Biochemist: The target is a carboxymuconolactone decarboxylase-like domain-containing protein from unclassified Candidatus Rokubacteria.

Target sequence: MRHATPRLSPLPDAALTPDQREVLTKARGHLASVNVLDTVVRHPDLLRRWLPFFNHVLHKSALPARDREVLILRIGRLCGAAYEWAQHVPWAERAGLTADEIHGIAAGADAAVWSDAHDRALLRAGDQLHRATMLDDATWTALAARYGTAQLMDVVFTVGQYRLVSAALNTLGVRLDAYLRAYPSP

Starting minibinder: GINIPPNSELMQEIKEDHKKAPPKQLKAFKKYVKKHGLKEGTPEFYRGFAEFLRDYDRENFLSVLNEDD

Folding the sequences together gives this model.
């Protein structure tokens, strides 16, 4: 269960050390505050080293954006990370996922919406990496029919990254940012 | 749909987020306000800000890290 209050609250701007402010200002960019960033900045060395990989998964991945968001939403759902789900639904919509497909991600690989074997394999990959820490041969082969090496590696590392993000959100009790709480939870 | 009851804690948090908004974000939101005919000080203005942020944050999360290309 998620905590009602965070174990580690986001730091207010007034409480930031100069080092925390430097890394957080870069991470926020044009955003005012982001609860996950404002929490992780309590460990600024960690945040500084995490940001390049976080950025790779979101902006520089070899995966198509649609497929990336399928994986991110699936692992977030499996981990019960409401923050990750709420944050990424708009990304999934922008990437062209329909409402039915987003519900299908929550339901899993066997949902009727998945007519493409590749899509079913993406969902199975999320499940298998979560449950067994490995893709089975059938899932690997199905993905490899369309994907090259960099894409296959990005499947593994995208799911791994967002399992890590989910663990951090759940363990630290990071609350949804206010504008995300304005929407019903799935 | 979006649900921000007037006089709620959530509405107060959204108002505070607007007060703290960086200049580039406020400039983009001013265009959104004009496009949607929002009137400052109304609940609809702040609901509009929350809707705007949902799209804006999607477009801008970690975007500064890409500017060194």
């Amino acid at each position: 269960m998620r905590h009602a209050t965070p174990r580690l609250s986001p730091l207010p701007d007034a409480a930031l050390t100069p080092d925390q402010r430097e890394v957080l200002t870069k991470a926020r960019g044009h955003l005012a505050s982001v609860n996950v960033l404002d929490t992780v900045v309590r460990h600024p060395d960690l945040l500084r080293r995490w940001l390049p990989f976080f950025n790779h998964v979101l902006h520089k991945s070899a995966l198509p954006a649609r497929d990336r968001e399928v994986l991110i939403l699936r692992i977030g759902r499996l981990c019960g990370a409401a923050y990750e789900w709420a944050q990424h639904v708009p990304w999934a919509e922008r990437a062209g996922l329909t409402a039915d497909e987003i519900h299908g991600i929550a339901a899993g690989a066997d949902a009727a919406v998945w007519s493409d074997a590749h899509d079913r394999a993406l969902l199975r990959a999320g499940d298998q990496l979560h449950r067994a820490t490995m893709l089975d041969d059938a899932t690997w082969t199905a993905l490899a029919a369309r994907y090259g090496t960099a894409q296959l590696m990005d499947v593994v590392f995208t799911v791994g990254q967002y399992r890590l993000v989910s663990a951090a959100l759940n363990t630290l009790g990071v609350r949804l940012d206010a504008y995300l709480r304005a929407y019903p939870s799935p | 749909g979006i649900n921000i009851p007037p006089n709620s804690e959530l509405m107060q948090e959204i108002k505070e987020d607007h007060k703290k908004a960086p200049p580039k974000q406020l400039k983009a939101f001013k265009k959104y306000v004009k496009k949607h005919g929002l009137k400052e000080g109304t609940p609809e203005f702040y609901r509009g800000f929350a809707e705007f942020l949902r799209d804006y944050d999607r477009e801008n999360f970690l975007s500064v890290l890409n500017e060194d290309d």

Structural biologist: Every structure and outcome here is a model's prediction, untested by experiment.

Biochemist: What happens with N3L+E13Y+Q25H+A50Y in the binder?

Structural biologist: N3 makes a backbone hydrogen bond with target A182, and E13 touches target A178 and pairs with R181. Q25 grazes the target's H30–A32 loop, and A50 rests against target Y179. The variant is far less likely to bind, by the model, and has no reliable placement. Tyrosine may crowd the space around position 50 or give up a useful charge at 13. The starting design remains the incumbent.

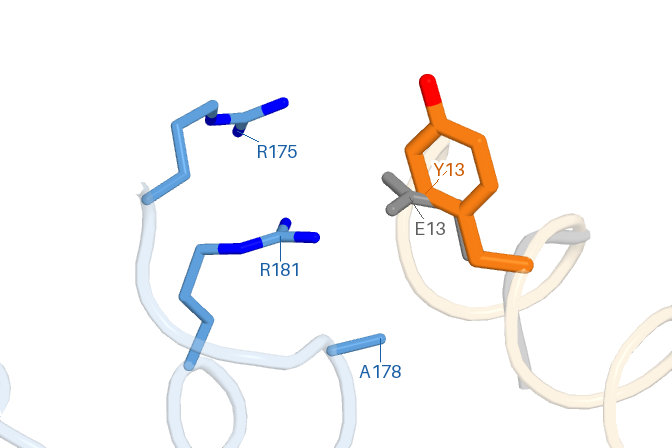
E13Y near target A178 and R181, overlaid on the earlier pose, with the old side chain gray, the new orange and target residues blue. Dashes in these pictures mark polar contacts in a single prediction; the text follows the consensus of the predictions, so the two can differ.

Biochemist: What about I14A+R54Y+D57N+L62I?

Structural biologist: I14 touches target A178 and Y179, while R54 lies along target P90, Y179 and Y183 and forms a salt bridge with E93. D57 meets target L31 and hydrogen-bonds to Y179; L62 contacts target F54 and N55. The variant comes out behind in the prediction, its position uncertain. Less hydrophobic surface at 14 or the missing charge at 54 could be responsible.

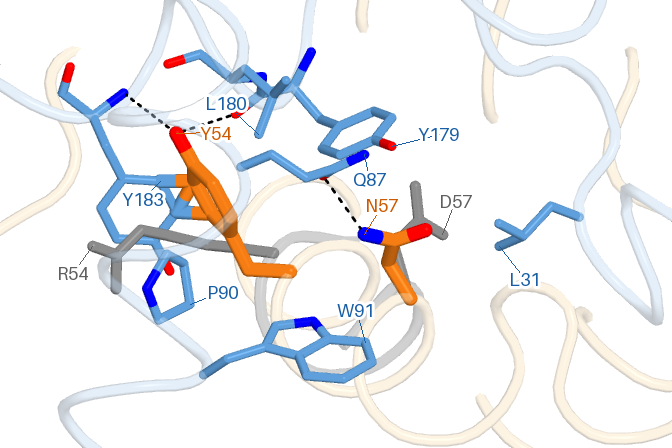
R54Y and D57N among target L31, P90, Y179 and Y183.

Biochemist: And E13W+P22L+L53F?

Structural biologist: E13 pairs with target R181, P22 sits against target L31 and A32, and L53 against target Y179. This is a much poorer predicted binder, with no trustworthy pose. All three replacements are larger, so crowding is plausible, as is loss of the salt bridge.

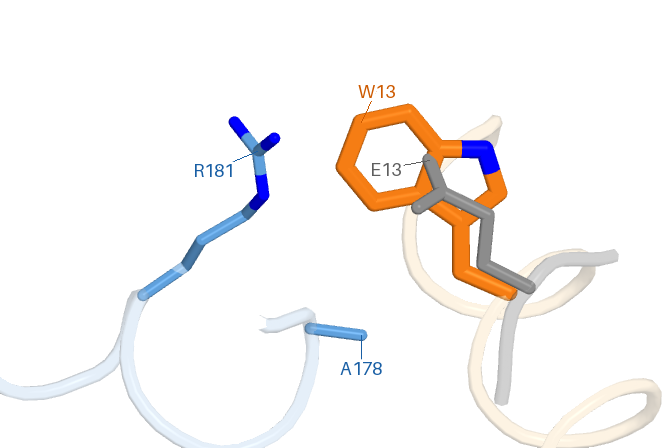
E13W beside target A178 and R181.

Biochemist: What does E51L do alone?

Structural biologist: E51 only brushes target Y183. The prediction is essentially unchanged. Leucine settles against that ring, but binder L62 loses target N55 and binder V64 loses target H30, perhaps cancelling the gain. The swap is not kept.

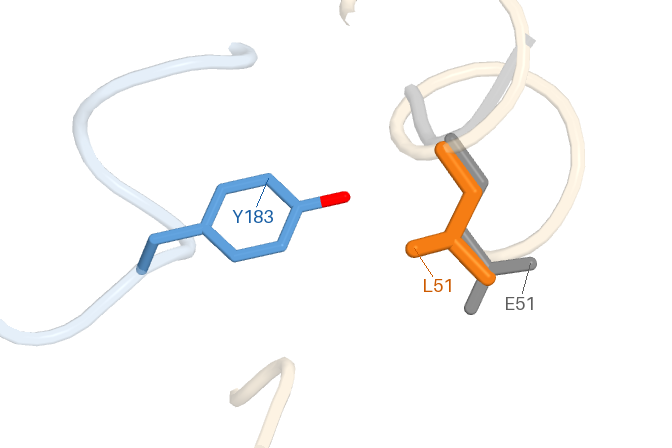
E51L next to target Y183.

Biochemist: How does A50Y+L53R+R58L+V64A fare?

Structural biologist: A50 and L53 both lean on target Y179. R58 touches target P90, W91 and the like-charged R94, and V64 meets target G29 and H30. The variant falls far behind in the prediction and cannot be placed reliably. Putting a large ring and a charge against target Y179 may disrupt a snug nonpolar contact, though neither swap is isolated.

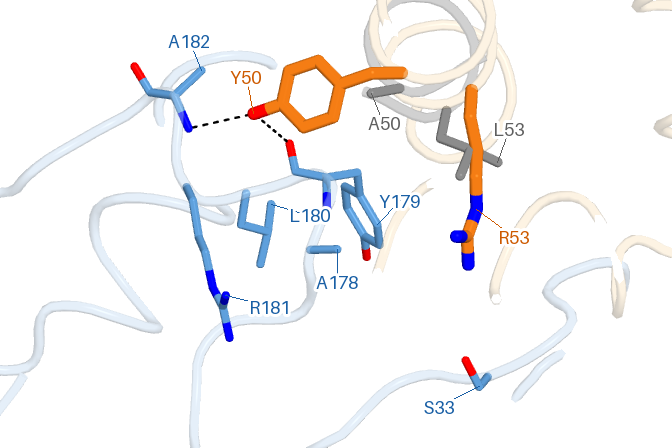
A50Y and L53R near target A178, Y179 and A182.

Biochemist: What of D57N+S63E+L65F?

Structural biologist: D57 touches target L31 and hydrogen-bonds to Y179, S63 skims target H30 and H59, and L65 contacts target K26, L51 and N55. The variant is more likely to bind, by the model, and becomes the incumbent.

N57 keeps the same contacts without a charge, E63 hydrogen-bonds to target H59, and F65 covers target L51, P52 and N55. Binder L62 also trades its packing against target N55 for a backbone hydrogen bond. A neutral amide beside leucine, a longer reach to histidine and a broad ring over nonpolar residues could each help.

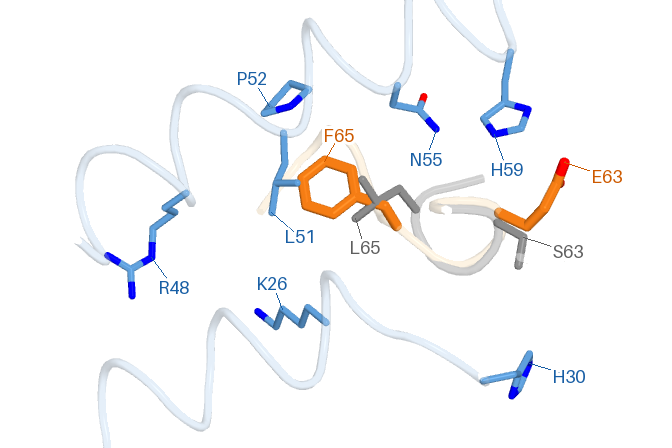
L65F and S63E with target L51, P52, N55 and H59.

Biochemist: Building on that, what about I4L+F29Y+A50V+E67F?

Structural biologist: I4 touches target A182, F29 has no lasting target contact, and A50 meets target Y179. E67 touches target P52 and pairs with K60. This is a better predicted binder, and all four swaps enter the incumbent.

V50 reaches both target Y179 and Y183. L4 and Y29 make no persistent contact, F67 just grazes target P52 and N55, and binder I2 loses target A182. Valine filling space by the two tyrosines is the most visible gain, although the credit cannot be assigned.

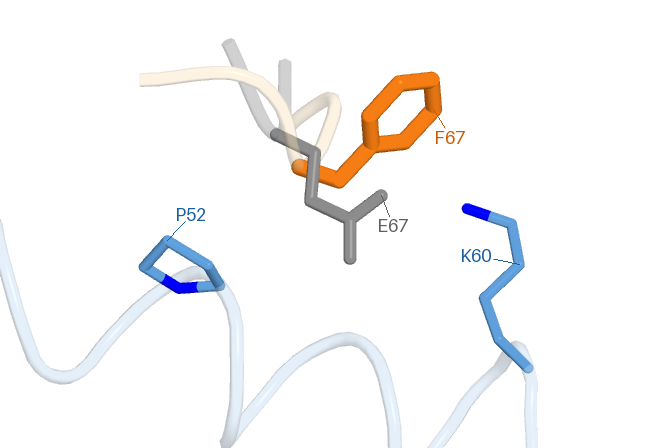
E67F near target P52 and K60.

Biochemist: What happens with L53F+Y56M+N57D?

Structural biologist: L53 touches target Y179. Y56 lies against target H30 and L31, hydrogen-bonding to the H30 backbone, and N57 spans target L31 and Y179. The model finds the variant much less likely to bind and gives no dependable pose. Methionine cannot replace the tyrosine's hydroxyl, aspartate returns a charge to a largely nonpolar spot, and L53F has now appeared in two unplaced variants. Any could contribute.

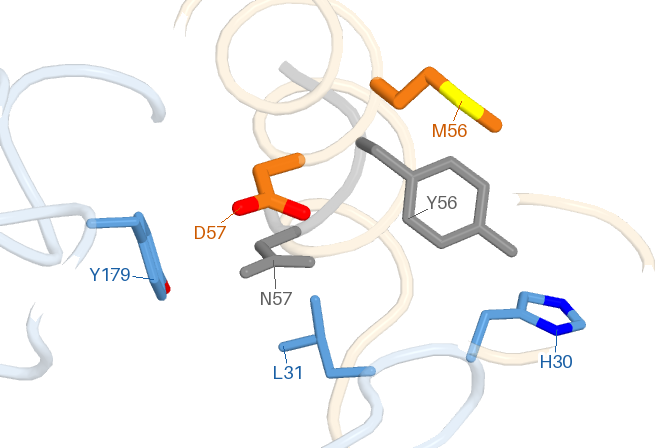
N57D and Y56M beside target H30, L31 and Y179.

Biochemist: And I2L+P22K+R54A+L62Y?

Structural biologist: I2 touches target Y183 and P22 touches target A32. R54 has its contacts with target P90, E93, Y179 and Y183. L62 nestles among target A27, L51 and F54, with its backbone bonded to N55. The variant comes out far behind in the prediction.

The binder shifts: Y62 lands on target W91 and R94, A54 retains only target Y183, and L2 and K22 make glancing contacts. Binder Y56 loses its hydrogen bond to target H30. Tyrosine may be too large for the leucine's site, while alanine cannot supply the salt bridge.

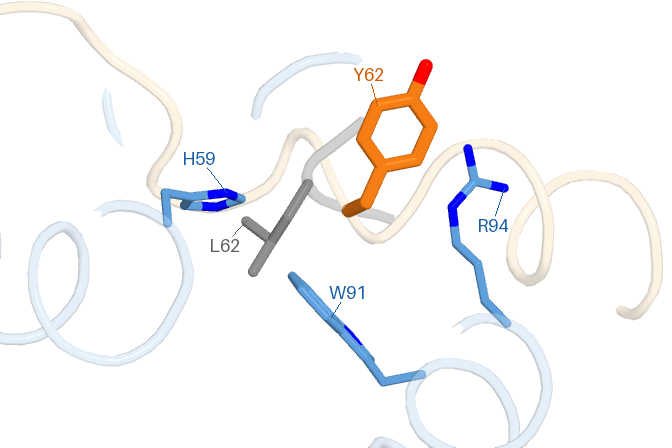
L62Y with target H59, W91 and R94, the old binder overlaid on the new pose.

Biochemist: How about L10F+E13V+Q25R?

Structural biologist: L10 sits against target A178, R181 and A182, E13 pairs with target R181, and Q25 brushes target H30 through A32. The result is a far poorer predicted binder with no credible placement. Phenylalanine may fit badly against that helix, and valine, like the aromatics tried at 13, cannot pair with arginine.

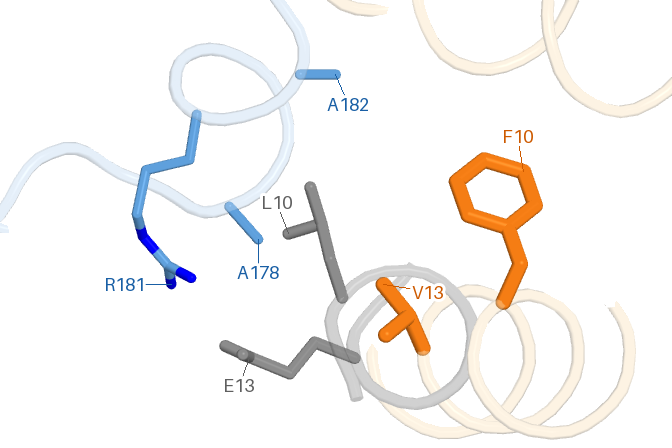
L10F and E13V near target A178, R181 and A182, overlaid on the earlier pose.

Biochemist: What does K24R+R54K+R58K+F67E do?

Structural biologist: K24 touches target H30. R54 contacts target P90, E93, Y179 and Y183, R58 lies along target P90, W91 and R94, and F67 skims target P52 and N55. By the model, the variant is far less likely to bind.

Yet much survives. R24 adds a hydrogen bond to target H30, K54 keeps the salt bridge but loses target Y179, and K58 keeps its neighbors. E67 has no lasting contact. Arginine's flat tip may suit these aromatic surroundings better than lysine's, but the contacts hardly explain so large a drop.

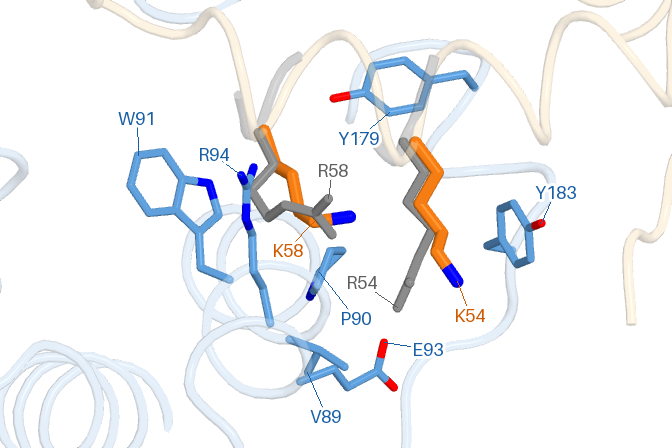
R54K and R58K among target P90, W91, E93, R94 and Y179.

Biochemist: What about L62I by itself?

Structural biologist: L62 occupies the site formed by target A27, L51 and F54, and its backbone bonds to target N55. The variant is a poorer predicted binder. I62 leaves those contacts and only grazes target H59. Binder V64 gains contacts with target L31 and H59, but binder Y56 loses target H30 and L31. Isoleucine branches closer to the backbone, so together with the tyrosine result, this suggests the site needs leucine's shape as well as its hydrophobicity.

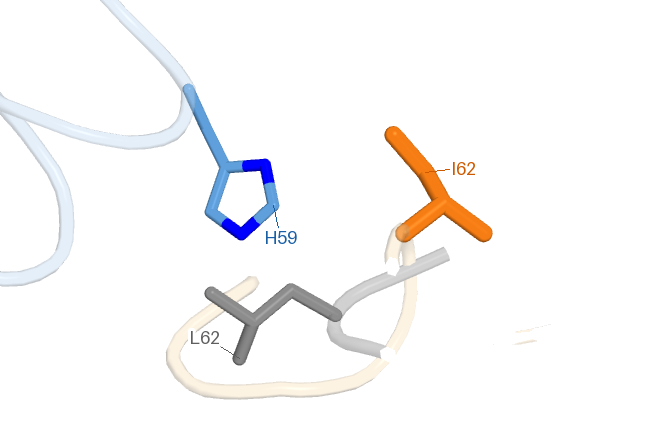
L62I near target H59, the old binder overlaid on the new pose.

Biochemist: And E59D?

Structural biologist: E59 forms a salt bridge with target R94. The variant comes out ahead in the prediction and is the new incumbent. D59 keeps the bridge, and binder V50 adds target A182, though that contact also appears in losing variants. The shorter acid may hold the pair with less flexibility; the contacts alone do not settle it.

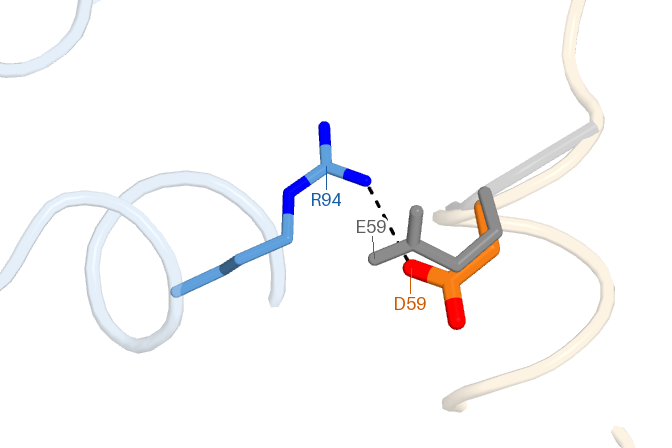
E59D beside target R94.

Biochemist: What does L26K do?

Structural biologist: Binder L26 has no regular contact with the target. The variant comes out about level in the prediction and is not adopted. Lysine makes no contact either, which probably explains the tolerance, although binder F65 loses target P52.

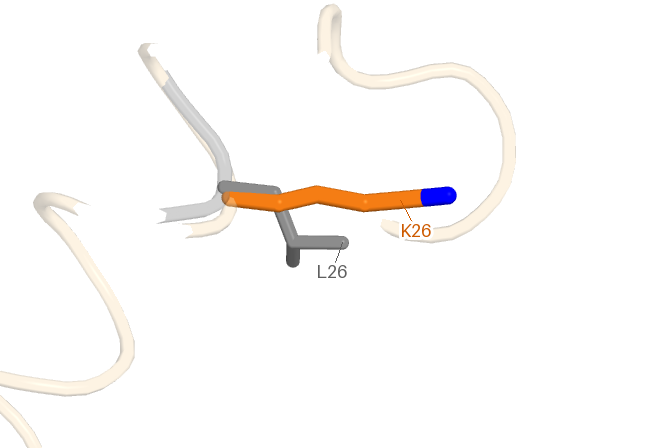
L26K, with no target residue close enough to draw.

Biochemist: And combined, as P6D+L26K+E51K?

Structural biologist: P6 and L26 make no sustained target contact, and E51 just brushes target Y183. The variant is about as likely to bind, by the model, so the incumbent stays. The new residues are equally peripheral, presumably leaving their charges little to act on. Elsewhere, binder I2 gains target A182 and binder D68 pairs with target K60, without evident benefit.

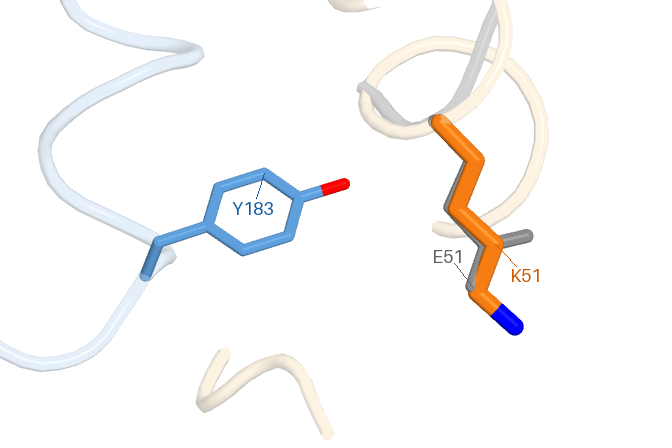
E51K near target Y183.

Biochemist: What happens with L10F+E13K+R54A+L62I?

Structural biologist: L10 meets target A178, R181 and A182. E13 and R54 form salt bridges with target R181 and E93, respectively, and L62 sits among target A27, L51 and F54. The variant is a much poorer predicted binder, and its pose is unresolved. L62I is already unfavorable alone; removing both bridges and placing lysine near target R181 probably adds to the damage.

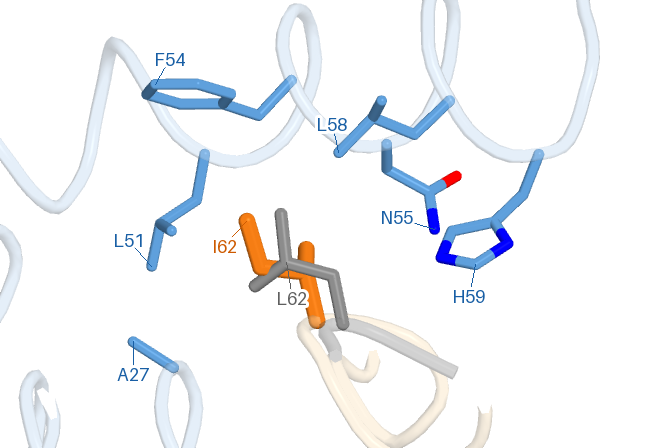
L62I with target A27, L51, F54 and N55.

Biochemist: How does N7D fare?

Structural biologist: N7 is a loop residue without a lasting target contact. The prediction hardly moves, and the swap is left out. Aspartate also stays clear of the target, the likely reason it matters little. Binder F67 gains target N55, while binder E63 loses its packing against target H59.

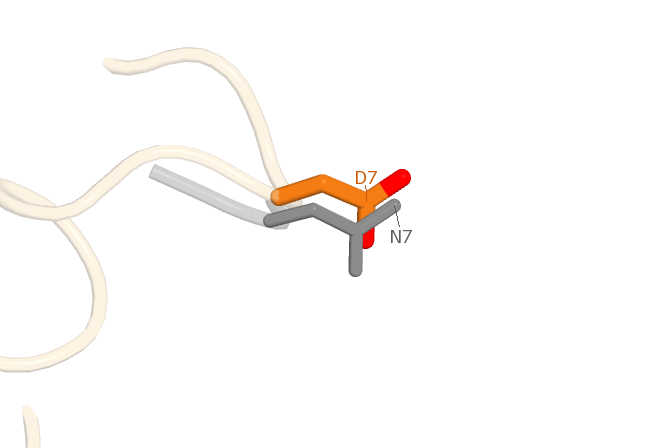
N7D, with no target residue within drawing range.

Biochemist: What about L10A+P22A+F65M?

Structural biologist: L10 contacts target A178, R181 and A182, P22 touches target A32, and F65 now lies against target K26, L51 and P52. This variant is less likely to bind, by the model. A10 loses steady contact, A22 touches target L31 and A32, and M65 exchanges target P52 for A27. The lost leucine packing seems the likeliest cost, though the other swaps may share it.

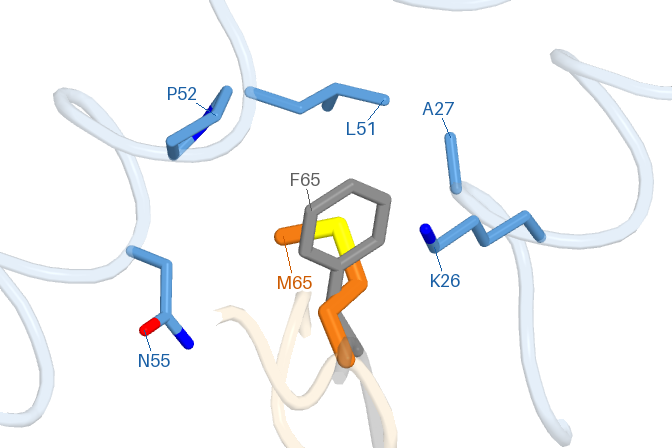
F65M among target K26, A27, L51 and P52.

Biochemist: Which design is best overall?

Structural biologist: The incumbent carrying I4L+F29Y+A50V+D57N+E59D+S63E+L65F+E67F. It is a far better predicted binder than the start, with a confidently modelled interface.

Its sequence is: GINLPPNSELMQEIKEDHKKAPPKQLKAYKKYVKKHGLKEGTPEFYRGFVEFLRDYNRDNFLEVFNFDD

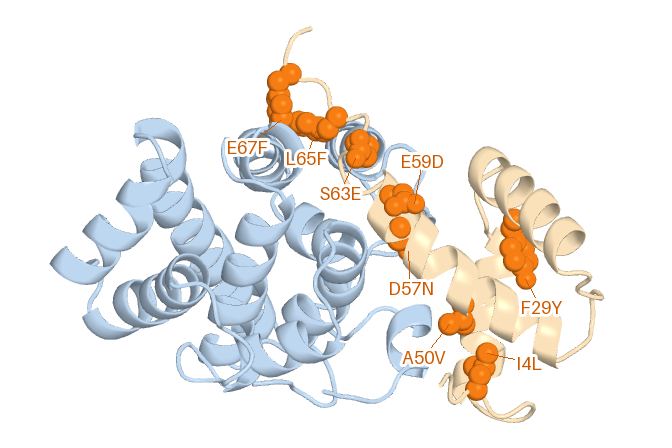
The final complex, with the target pale blue, the binder pale orange and side chains that differ from the start as orange spheres.

Biochemist: So what does this target want from a binder?

Structural biologist: The predictions favor moderately sized hydrophobic residues against the target's A178–Y183 stretch: binder L10, I14, V50 and L53. Binder Y56 and neutral N57 combine packing with hydrogen bonds around target H30, L31 and Y179. In the binder's tail, F61, never varied, contacts target L31, L37, F54, L58 and W91; L62 fits among target A27, L51 and F54; and F65 covers target L51 and P52.

Around these, the favored design pairs binder E13 with target R181, binder R54 with target E93 and binder D59 with target R94. It also keeps binder R58 along target P90 and W91, and hydrogen-bonds binder E63 to target H59. Swaps at binder positions 6, 7, 26 and 51 make little predicted difference.

The firmest lessons, from single swaps, are to prefer aspartate over glutamate at 59 and leucine over isoleucine at 62. The combined variants argue more tentatively against aromatics at 10, 50, 53 and 62, shrinking L10, removing the acid at 13 and replacing the arginines at 54 and 58.